# Nanobody edits against a Myxococcota carrier domain-containing protein

Target, a carrier domain-containing protein from Myxococcota: MSSELETQVTTLVAETIHESTGLEVDLTPETALIDEGYLDSLTVLQLFAKLQESFEIELDMDDLTEESFGSTKGIAALVAERRG

Starting nanobody (numbered sequentially along the chain): QVKLEESGGGLVQAGRSLRLSCAASEHLDGIFLMGWFRQAPGKERESVAVISIQYDTTSYADSVKGRFTISRDNAKKTLYLQMNSLKPEDTAVYYCAALLIRGRLTTSWGQGTQVTVSS

Backbone model:
């Protein structure tokens, strides 16, 4: 997995958190998004749409897990798998 | 784990409408996200419409915007998909899904309901 994809996803997630909640967050690929409480349902709804659009992938509800959405590293891995 | 039962599918002529229902075994207010997904033969399952229950905010696939409407009736514990101006390419099995957070993210799926749109 390229660090460029992790950077792109980390930026997108931080922007989406800001747009949906007003919080400015300093994320790393390892930040525990769920444990830190950054992923309310509006944020996840917007991420679901933005990830599909930005990376031209299809996601379903089974993709929304702690393994994938627990960190931006996990989300980037999911994107890489779906681009595949 | 919430149980979901879809209904309302069937054979319908292009240009017509159908409304799908998804009855949930629990009150909707505790559900993080709900949505409708579909899978056409030989294709991957794709999102159609997703709703944040808490915020009553929706997202739609581009292919259905302006034609489909997701809604809910909390008293009936039911999620709906109103499908207008149906096209043959809407032919698929439609699934209801619910995402909950109860210690961990958990997804529940319904059994699916077939929608077939004839030209």
């Amino acid at each position: 997995m390229s660090s460029e994809l992790e950077t792109q996803v980390t930026t997108l997630v931080a922007e989406t958190i800001h747009e949906s909640t007003g919080l400015e967050v300093d994320l790393t690929p390892e930040t525990a998004l769920i444990d830190e409480g950054y992923l309310d349902s509006l944020t996840v709804l917007q991420l679901f749409a933005k990830l599909q659009e930005s990376f031209e992938i299809e996601l379903d509800m089974d993709d929304l897990t702690e393994e994938s959405f627990g960190s931006t590293k996990g989300i980037a891995a999911l994107v890489a798998e779906r681009r595949g | 784990q919430v149980k979901l039962e879809e209904s309302g599918g069937g054979l319908v002529q292009a240009g017509r409408s159908l409304r799908l229902s998804c009855a949930a075994s629990e009150h909707l207010d505790g559900i993080f996200l709900m949505g409708w997904f579909r899978q056409a033969p030989g294709k991957e399952r794709e999102s159609v419409a997703v709703i944040s229950i808490q915020y009553d905010t929706t997202s739609y696939a581009d292919s259905v915007k302006g034609r489909f409407t997701i809604s809910r009736d909390n008293a009936k514990k039911t999620l709906y998909l109103q499908m207008n101006s149906l096209k043959p390419e809407d032919t698929a099995v439609y699934y209801c899904a619910a995402l909950l957070i109860r210690g961990r993210l958990t997804t529940s799926w319904g059994q699916g309901t077939q929608v077939t749109v004839s030209s």

All structures and effects on binding described here were computed, and none was tested experimentally.

## Mutant 1: S52->I

Binder S52, in CDR2, lay against target S41 and hydrogen-bonded to it. With S52->I, the nanobody was a far poorer predicted binder. No reliable binding pose emerged, perhaps because branched isoleucine was too bulky so close to the target helix.

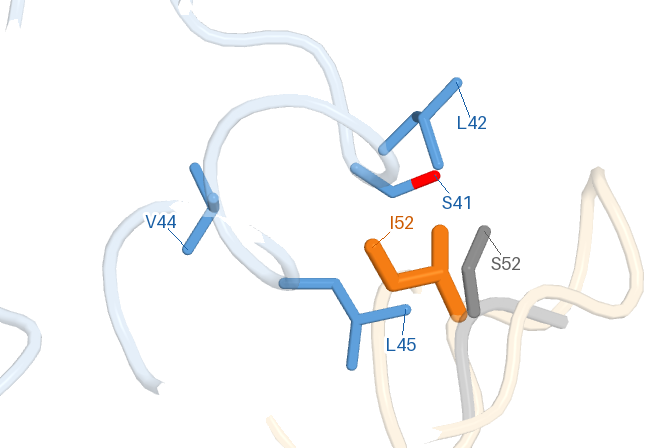
S52->I overlaid on the parent's pose near target S41, L42, V44 and L45, with the old side chain gray, the new one orange and target residues blue. Throughout, dashed lines are the polar contacts of just the one model drawn; the text follows the consensus of the predictions, so the two can differ.

## Mutant 2: L33->F and G103->L

Binder L33, in CDR1, rested on target V44 and L45, while G103, in CDR3, grazed target E66. The pair was computed to be strongly unfavorable.

F33 reached further, adding target S41, M61 and L64, and L103 found no stable partner. The binder framework lost the contact of F37 with target F48 and the salt bridge of R45 with target D60. The larger ring may have shifted the nanobody, though either edit could have been responsible.

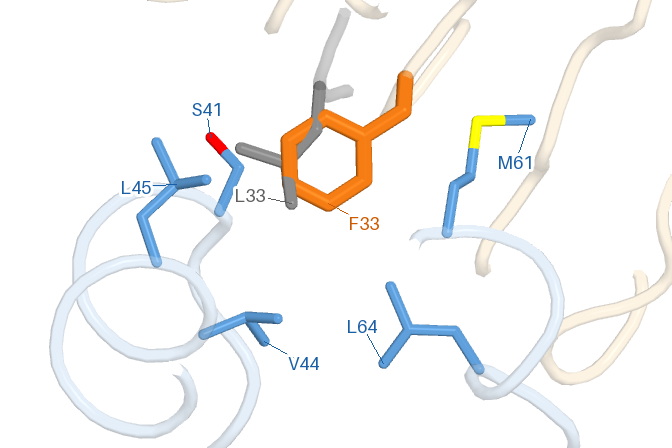
L33->F with target S41, V44, L45, M61 and L64.

## Mutant 3: L33->Y

L33->Y alone replaced the binder leucine that met target V44 and L45. This mutant was a much poorer predicted binder and had no dependable pose. A large ring with a polar hydroxyl probably fitted this hydrophobic site badly.

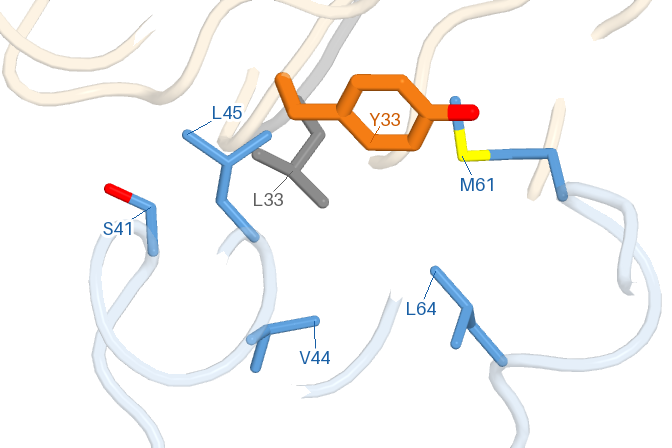
L33->Y overlaid on the parent's pose, with target S41, V44, L45, M61 and L64.

## Mutant 4: T107->D

In CDR3, binder T107 touched target M61 and hydrogen-bonded to its backbone. T107->D was computed to be highly unfavorable, leaving the pose uncertain. Aspartate lacks threonine's hydroxyl donor and methyl group, and its charge was probably unwelcome near target D60 and D62.

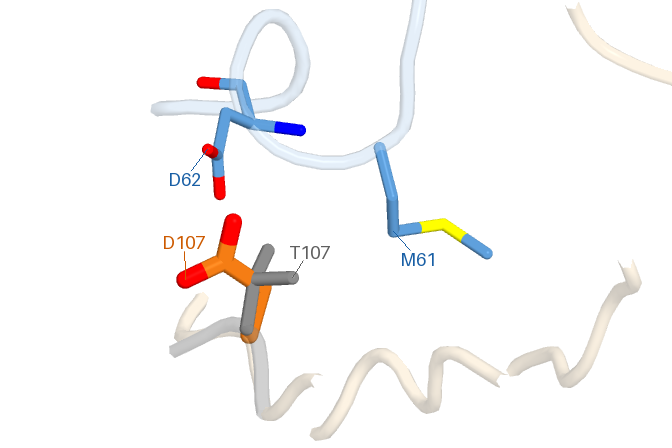
T107->D overlaid on the parent's pose, with target M61 and D62.

## Mutant 5: V50->W and R104->H

Binder V50, in CDR2, sat against target L45 and F48, and R104, in CDR3, brushed target E66. Together the edits gave a far poorer predicted binder.

W50 kept the valine's partners and added target M61, while H104 still only skimmed target E66. However, binder L33 lost target V44, and binder F37 lost target F48 and D60. Tryptophan may have crowded its neighbors away, although removing a positive charge near an acidic surface could also have hurt.

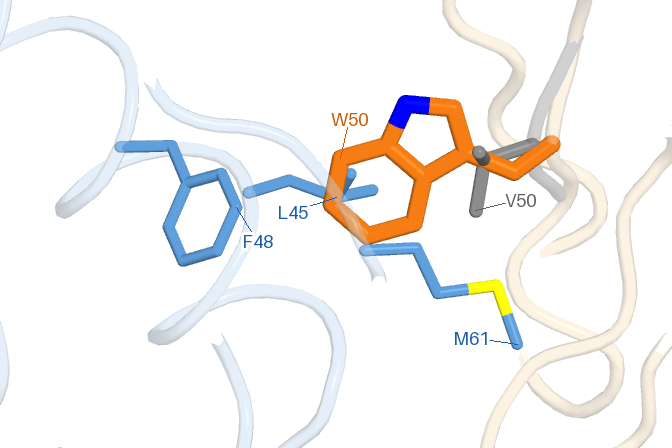
V50->W with target L45, F48 and M61, the old binder overlaid on the new pose.

## Mutant 6: S52->A

S52->A removed the binder hydroxyl that hydrogen-bonded to target S41. The edit was computed to be favorable, and the mutant became the parent sequence.

A52 stayed against target S41 and also met target L45. Given the isoleucine result, a small nonpolar side chain seemed to suit this spot, where the hydrogen bond may not have repaid the cost of burying a hydroxyl.

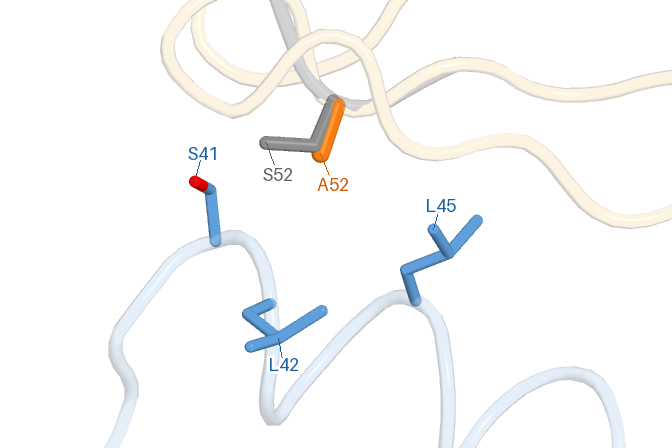
S52->A with target S41, L42 and L45.

## Mutant 7: L33->E and Y55->W

Binder L33 contacted target V44 and L45. Y55, in CDR2, lay along target D40 and L42 and hydrogen-bonded to D40. The double mutant was a much poorer predicted binder and could not be placed with confidence. Likely causes were a charge forced into a hydrophobic patch, the loss of the tyrosine hydroxyl, or both.

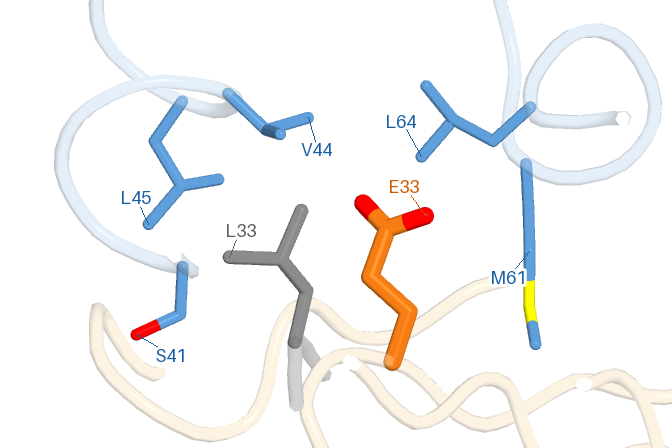
L33->E with target S41, V44, L45, M61 and L64.

## Mutant 8: F32->L

The ring of binder F32, in CDR1, covered target D40, S41 and V44. F32->L was computed to be unfavorable. Leucine retained only target S41, and binder L105 lost its packing against target E66. The smaller side chain apparently could not span the same surface.

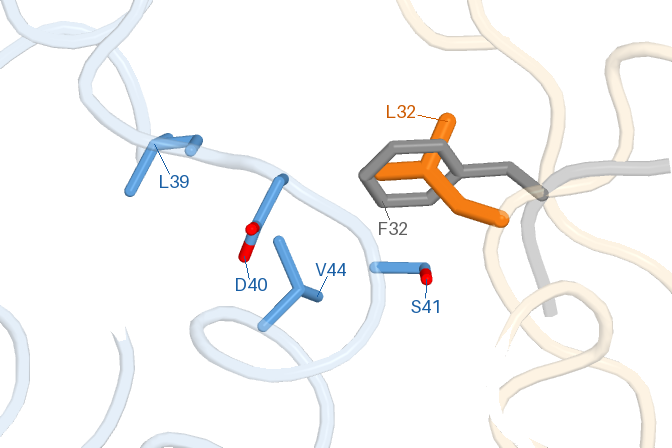
F32->L with target L39, D40, S41 and V44.

## Mutant 9: Q54->E and T57->V

Both edits fell in the binder's CDR2, where Q54 grazed target S41 and T57 leaned on target L42 and L45. The result was a better predicted binder, which took over as the parent sequence.

E54 remained peripheral and V57 kept the threonine's partners, so the contacts did not explain the gain. Trading a hydroxyl for a methyl beside leucines plausibly helped, but neither edit was tried alone.

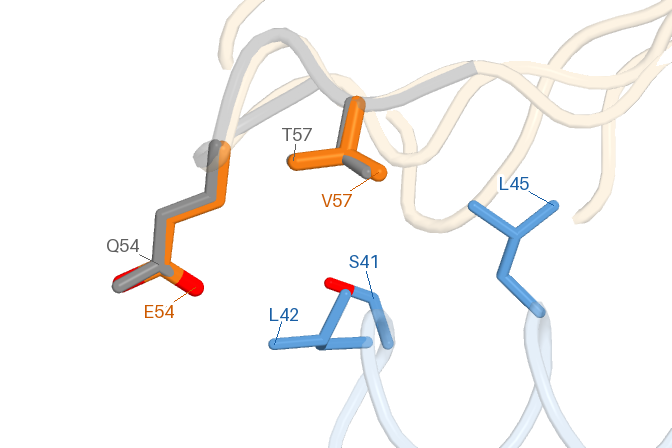
T57->V and Q54->E with target S41, L42 and L45.

## Mutant 10: A52->P and A98->G

Binder A52 nestled against target S41 and L45, whereas A98, in CDR3, had no lasting contact with the target. These edits were computed to be strongly unfavorable.

P52 kept the alanine's partners and G98 stayed out of contact, but binder Y55 lost its packing against target D40. Proline may have distorted CDR2, or glycine may have loosened CDR3.

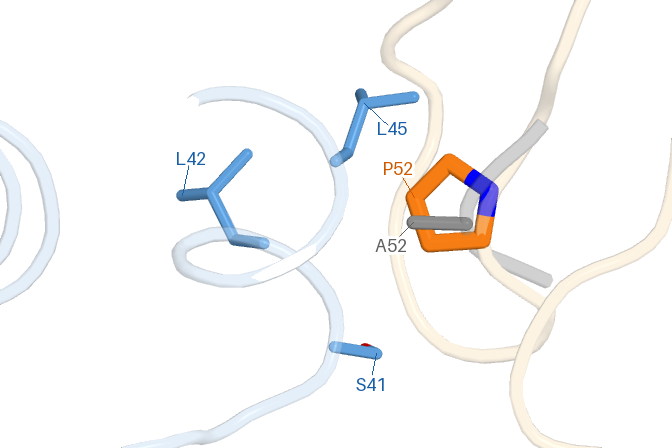
A52->P with target S41, L42 and L45.

## Mutant 11: F32->L

F32->L was tried on the updated parent sequence, where binder F32 still covered target D40, S41 and V44. Again it yielded a poorer predicted binder. Leucine held only target S41, and although binder R104 gained contact with target E66, binder Y55 no longer rested against target D40. The repeat strengthened the case for a broad ring here.

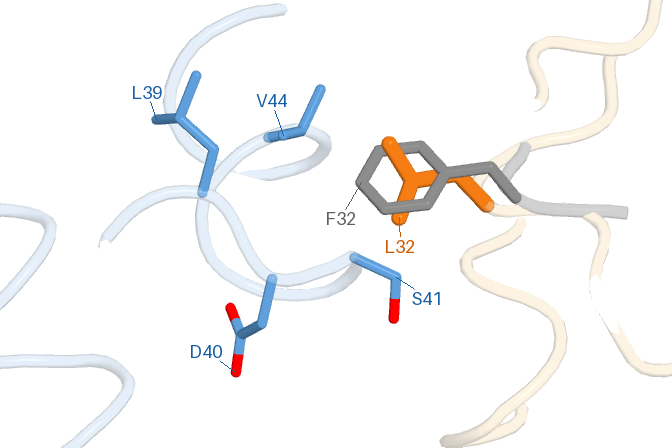
F32->L with target L39, D40, S41 and V44.

## Mutant 12: F32->Y and L105->I

Binder F32 met target D40, S41 and V44. L105, in CDR3, touched target I34, T65 and E66, with a backbone hydrogen bond to E66. The combination was computed to be unfavorable.

Y32 preserved the ring's contacts and added hydrogen bonds to the backbone of target L39, D40 and S41. I105 kept its backbone bond but exchanged target I34 for L64. Burying the new hydroxyl or reshaping residue 105 may have cost more than the added bonds returned.

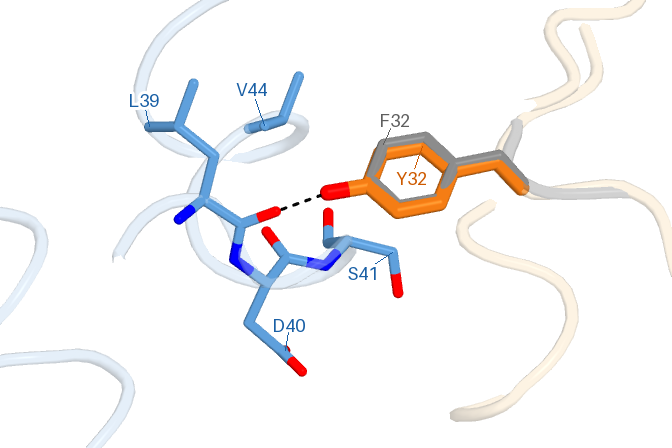
F32->Y with target L39, D40, S41 and V44.

## Mutant 13: L33->V

In this parent sequence, binder L33 lay against target V44 and M61. Shortening it with L33->V made a far poorer predicted binder.

Valine only skimmed target S41, V44 and M61. Binder S47 also lost its hydrogen bond to target Q52, V50 lost target F48, and V57 lost target L45. With tyrosine also disfavored, the site appeared to need leucine's particular size and shape.

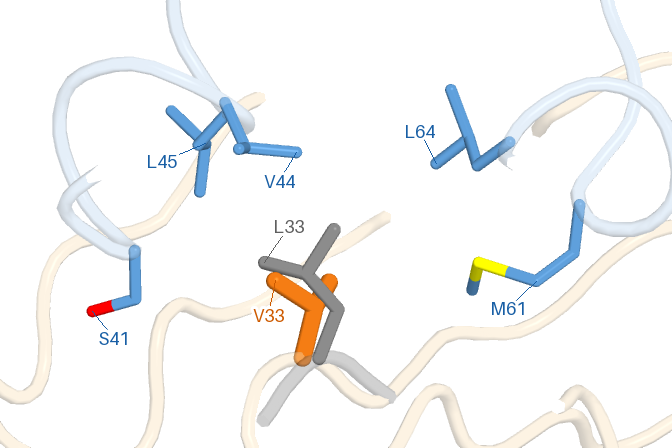
L33->V with target S41, V44, L45, M61 and L64.

## Mutant 14: F32->H and A52->S

Binder F32 spanned target D40, S41 and V44, and A52 touched target S41 and L45. Editing both was computed to be unfavorable.

H32 merely brushed target S41. S52 regained its hydrogen bond to that residue, but binder positions 50, 52 and 57 all lost target L45. Both edits added polarity and probably weakened the hydrophobic packing, consistent with mutant 6.

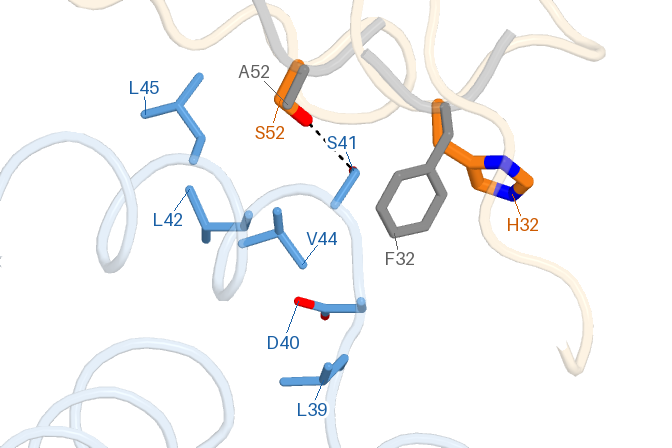
A52->S and F32->H with target L39, D40, S41, L42, V44 and L45.

## Mutant 15: F32->M and L33->T

These neighbors in the binder's CDR1 shared target V44, with F32 also on target D40 and S41, and L33 on target M61. The mutant was a much poorer predicted binder.

M32 kept target S41 and V44 but lost D40, and T33 made only glancing contact. Binder L105 also lost its backbone hydrogen bond to target E66. Threonine resembles valine in shape and may have left the same gap, though its effect was not isolated.

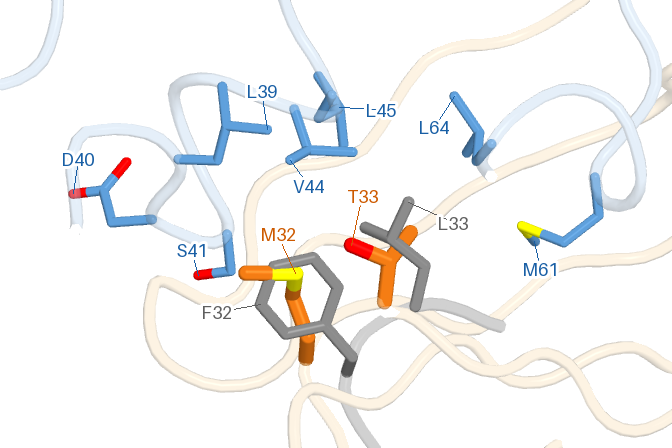
F32->M and L33->T with target L39, D40, S41, V44, L45, M61 and L64.

## Mutant 16: Y55->V

Binder Y55 hydrogen-bonded to target D40 and lay against D40 and L42. Y55->V was computed to be unfavorable. Valine hardly reached target S41 and L42 and could not bond to D40, suggesting that tyrosine's reach, its hydroxyl or both mattered.

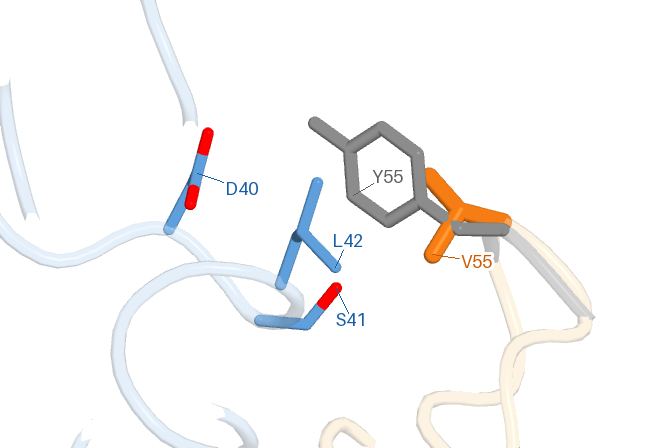
Y55->V with target D40, S41 and L42.

## Mutant 17: V50->M and I101->R

Binder V50 contacted target L45 and F48, while I101, in CDR3, had no consistent partner. This mutant was a better predicted binder and became the parent sequence.

M50 kept the valine's partners, and R101 hydrogen-bonded to the backbone of target L39. Binder L33 gained target S41, and binder R104 formed a salt bridge with target E66. Flexible methionine may have fitted where tryptophan crowded, and arginine may have suited the acidic target, but their contributions could not be separated.

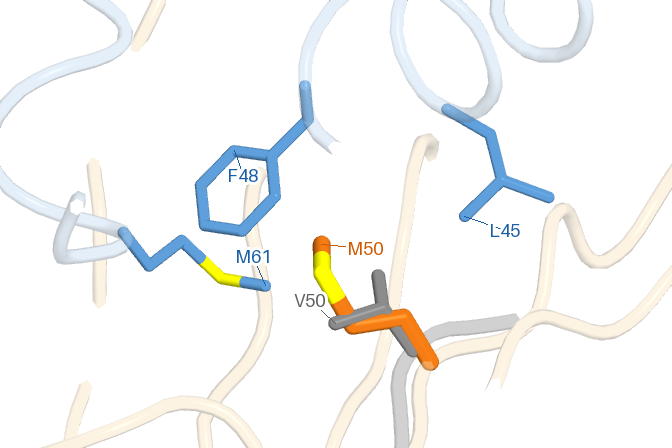
V50->M with target L45, F48 and M61.

## The best design and what the target favors

Mutant 17 was the best design overall, carrying V50->M, S52->A, Q54->E, T57->V and I101->R. It had a confidently modeled interface and was a far better predicted binder than the starting nanobody.

Final sequence: QVKLEESGGGLVQAGRSLRLSCAASEHLDGIFLMGWFRQAPGKERESVAMIAIEYDVTSYADSVKGRFTISRDNAKKTLYLQMNSLKPEDTAVYYCAALLRRGRLTTSWGQGTQVTVSS

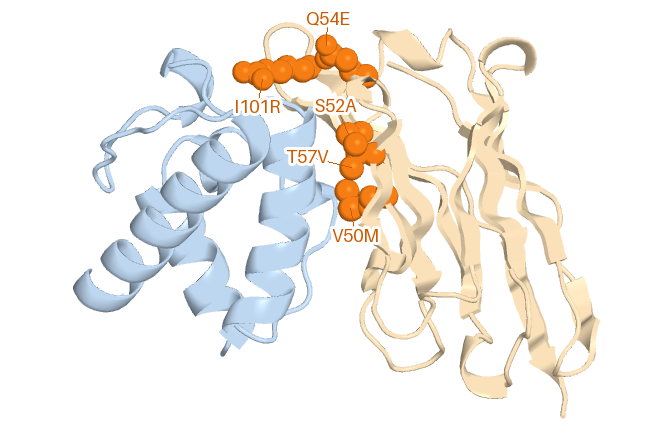
The final complex, with the target pale blue, the binder pale orange and side chains that differ from the start shown as orange spheres.

The predictions favored close-fitting nonpolar side chains against the target helix bearing S41, L42, V44, L45 and F48. On the binder, that meant phenylalanine at 32, leucine at 33 and alanine at 52. Methionine at 50 and valine at 57 fitted this pattern, though each arrived with a second edit. Target M61 anchored another patch, met by binder F37, A97, L99, T107 and W109, of which only T107 was varied.

Around these patches, the favored design answered the target's acidic residues with donors and positive charges. Binder Y55 bonded to target D40, R45 paired with target D60 and D62, and R104 with target E66 and E67. Binder R101 and T107 bonded to the target backbone, and the backbone of L105 to target E66.

The predictions argued against larger, smaller or charged residues at binder position 33, giving up the phenyl ring at 32, isoleucine at 52, valine at 55 and aspartate at 107. Tryptophan at 50 and proline at 52 were also suspect, though tested only in pairs. Added contacts or hydrogen bonds did not reliably give a better predicted binder, and the favorable edits left the surrounding packing intact.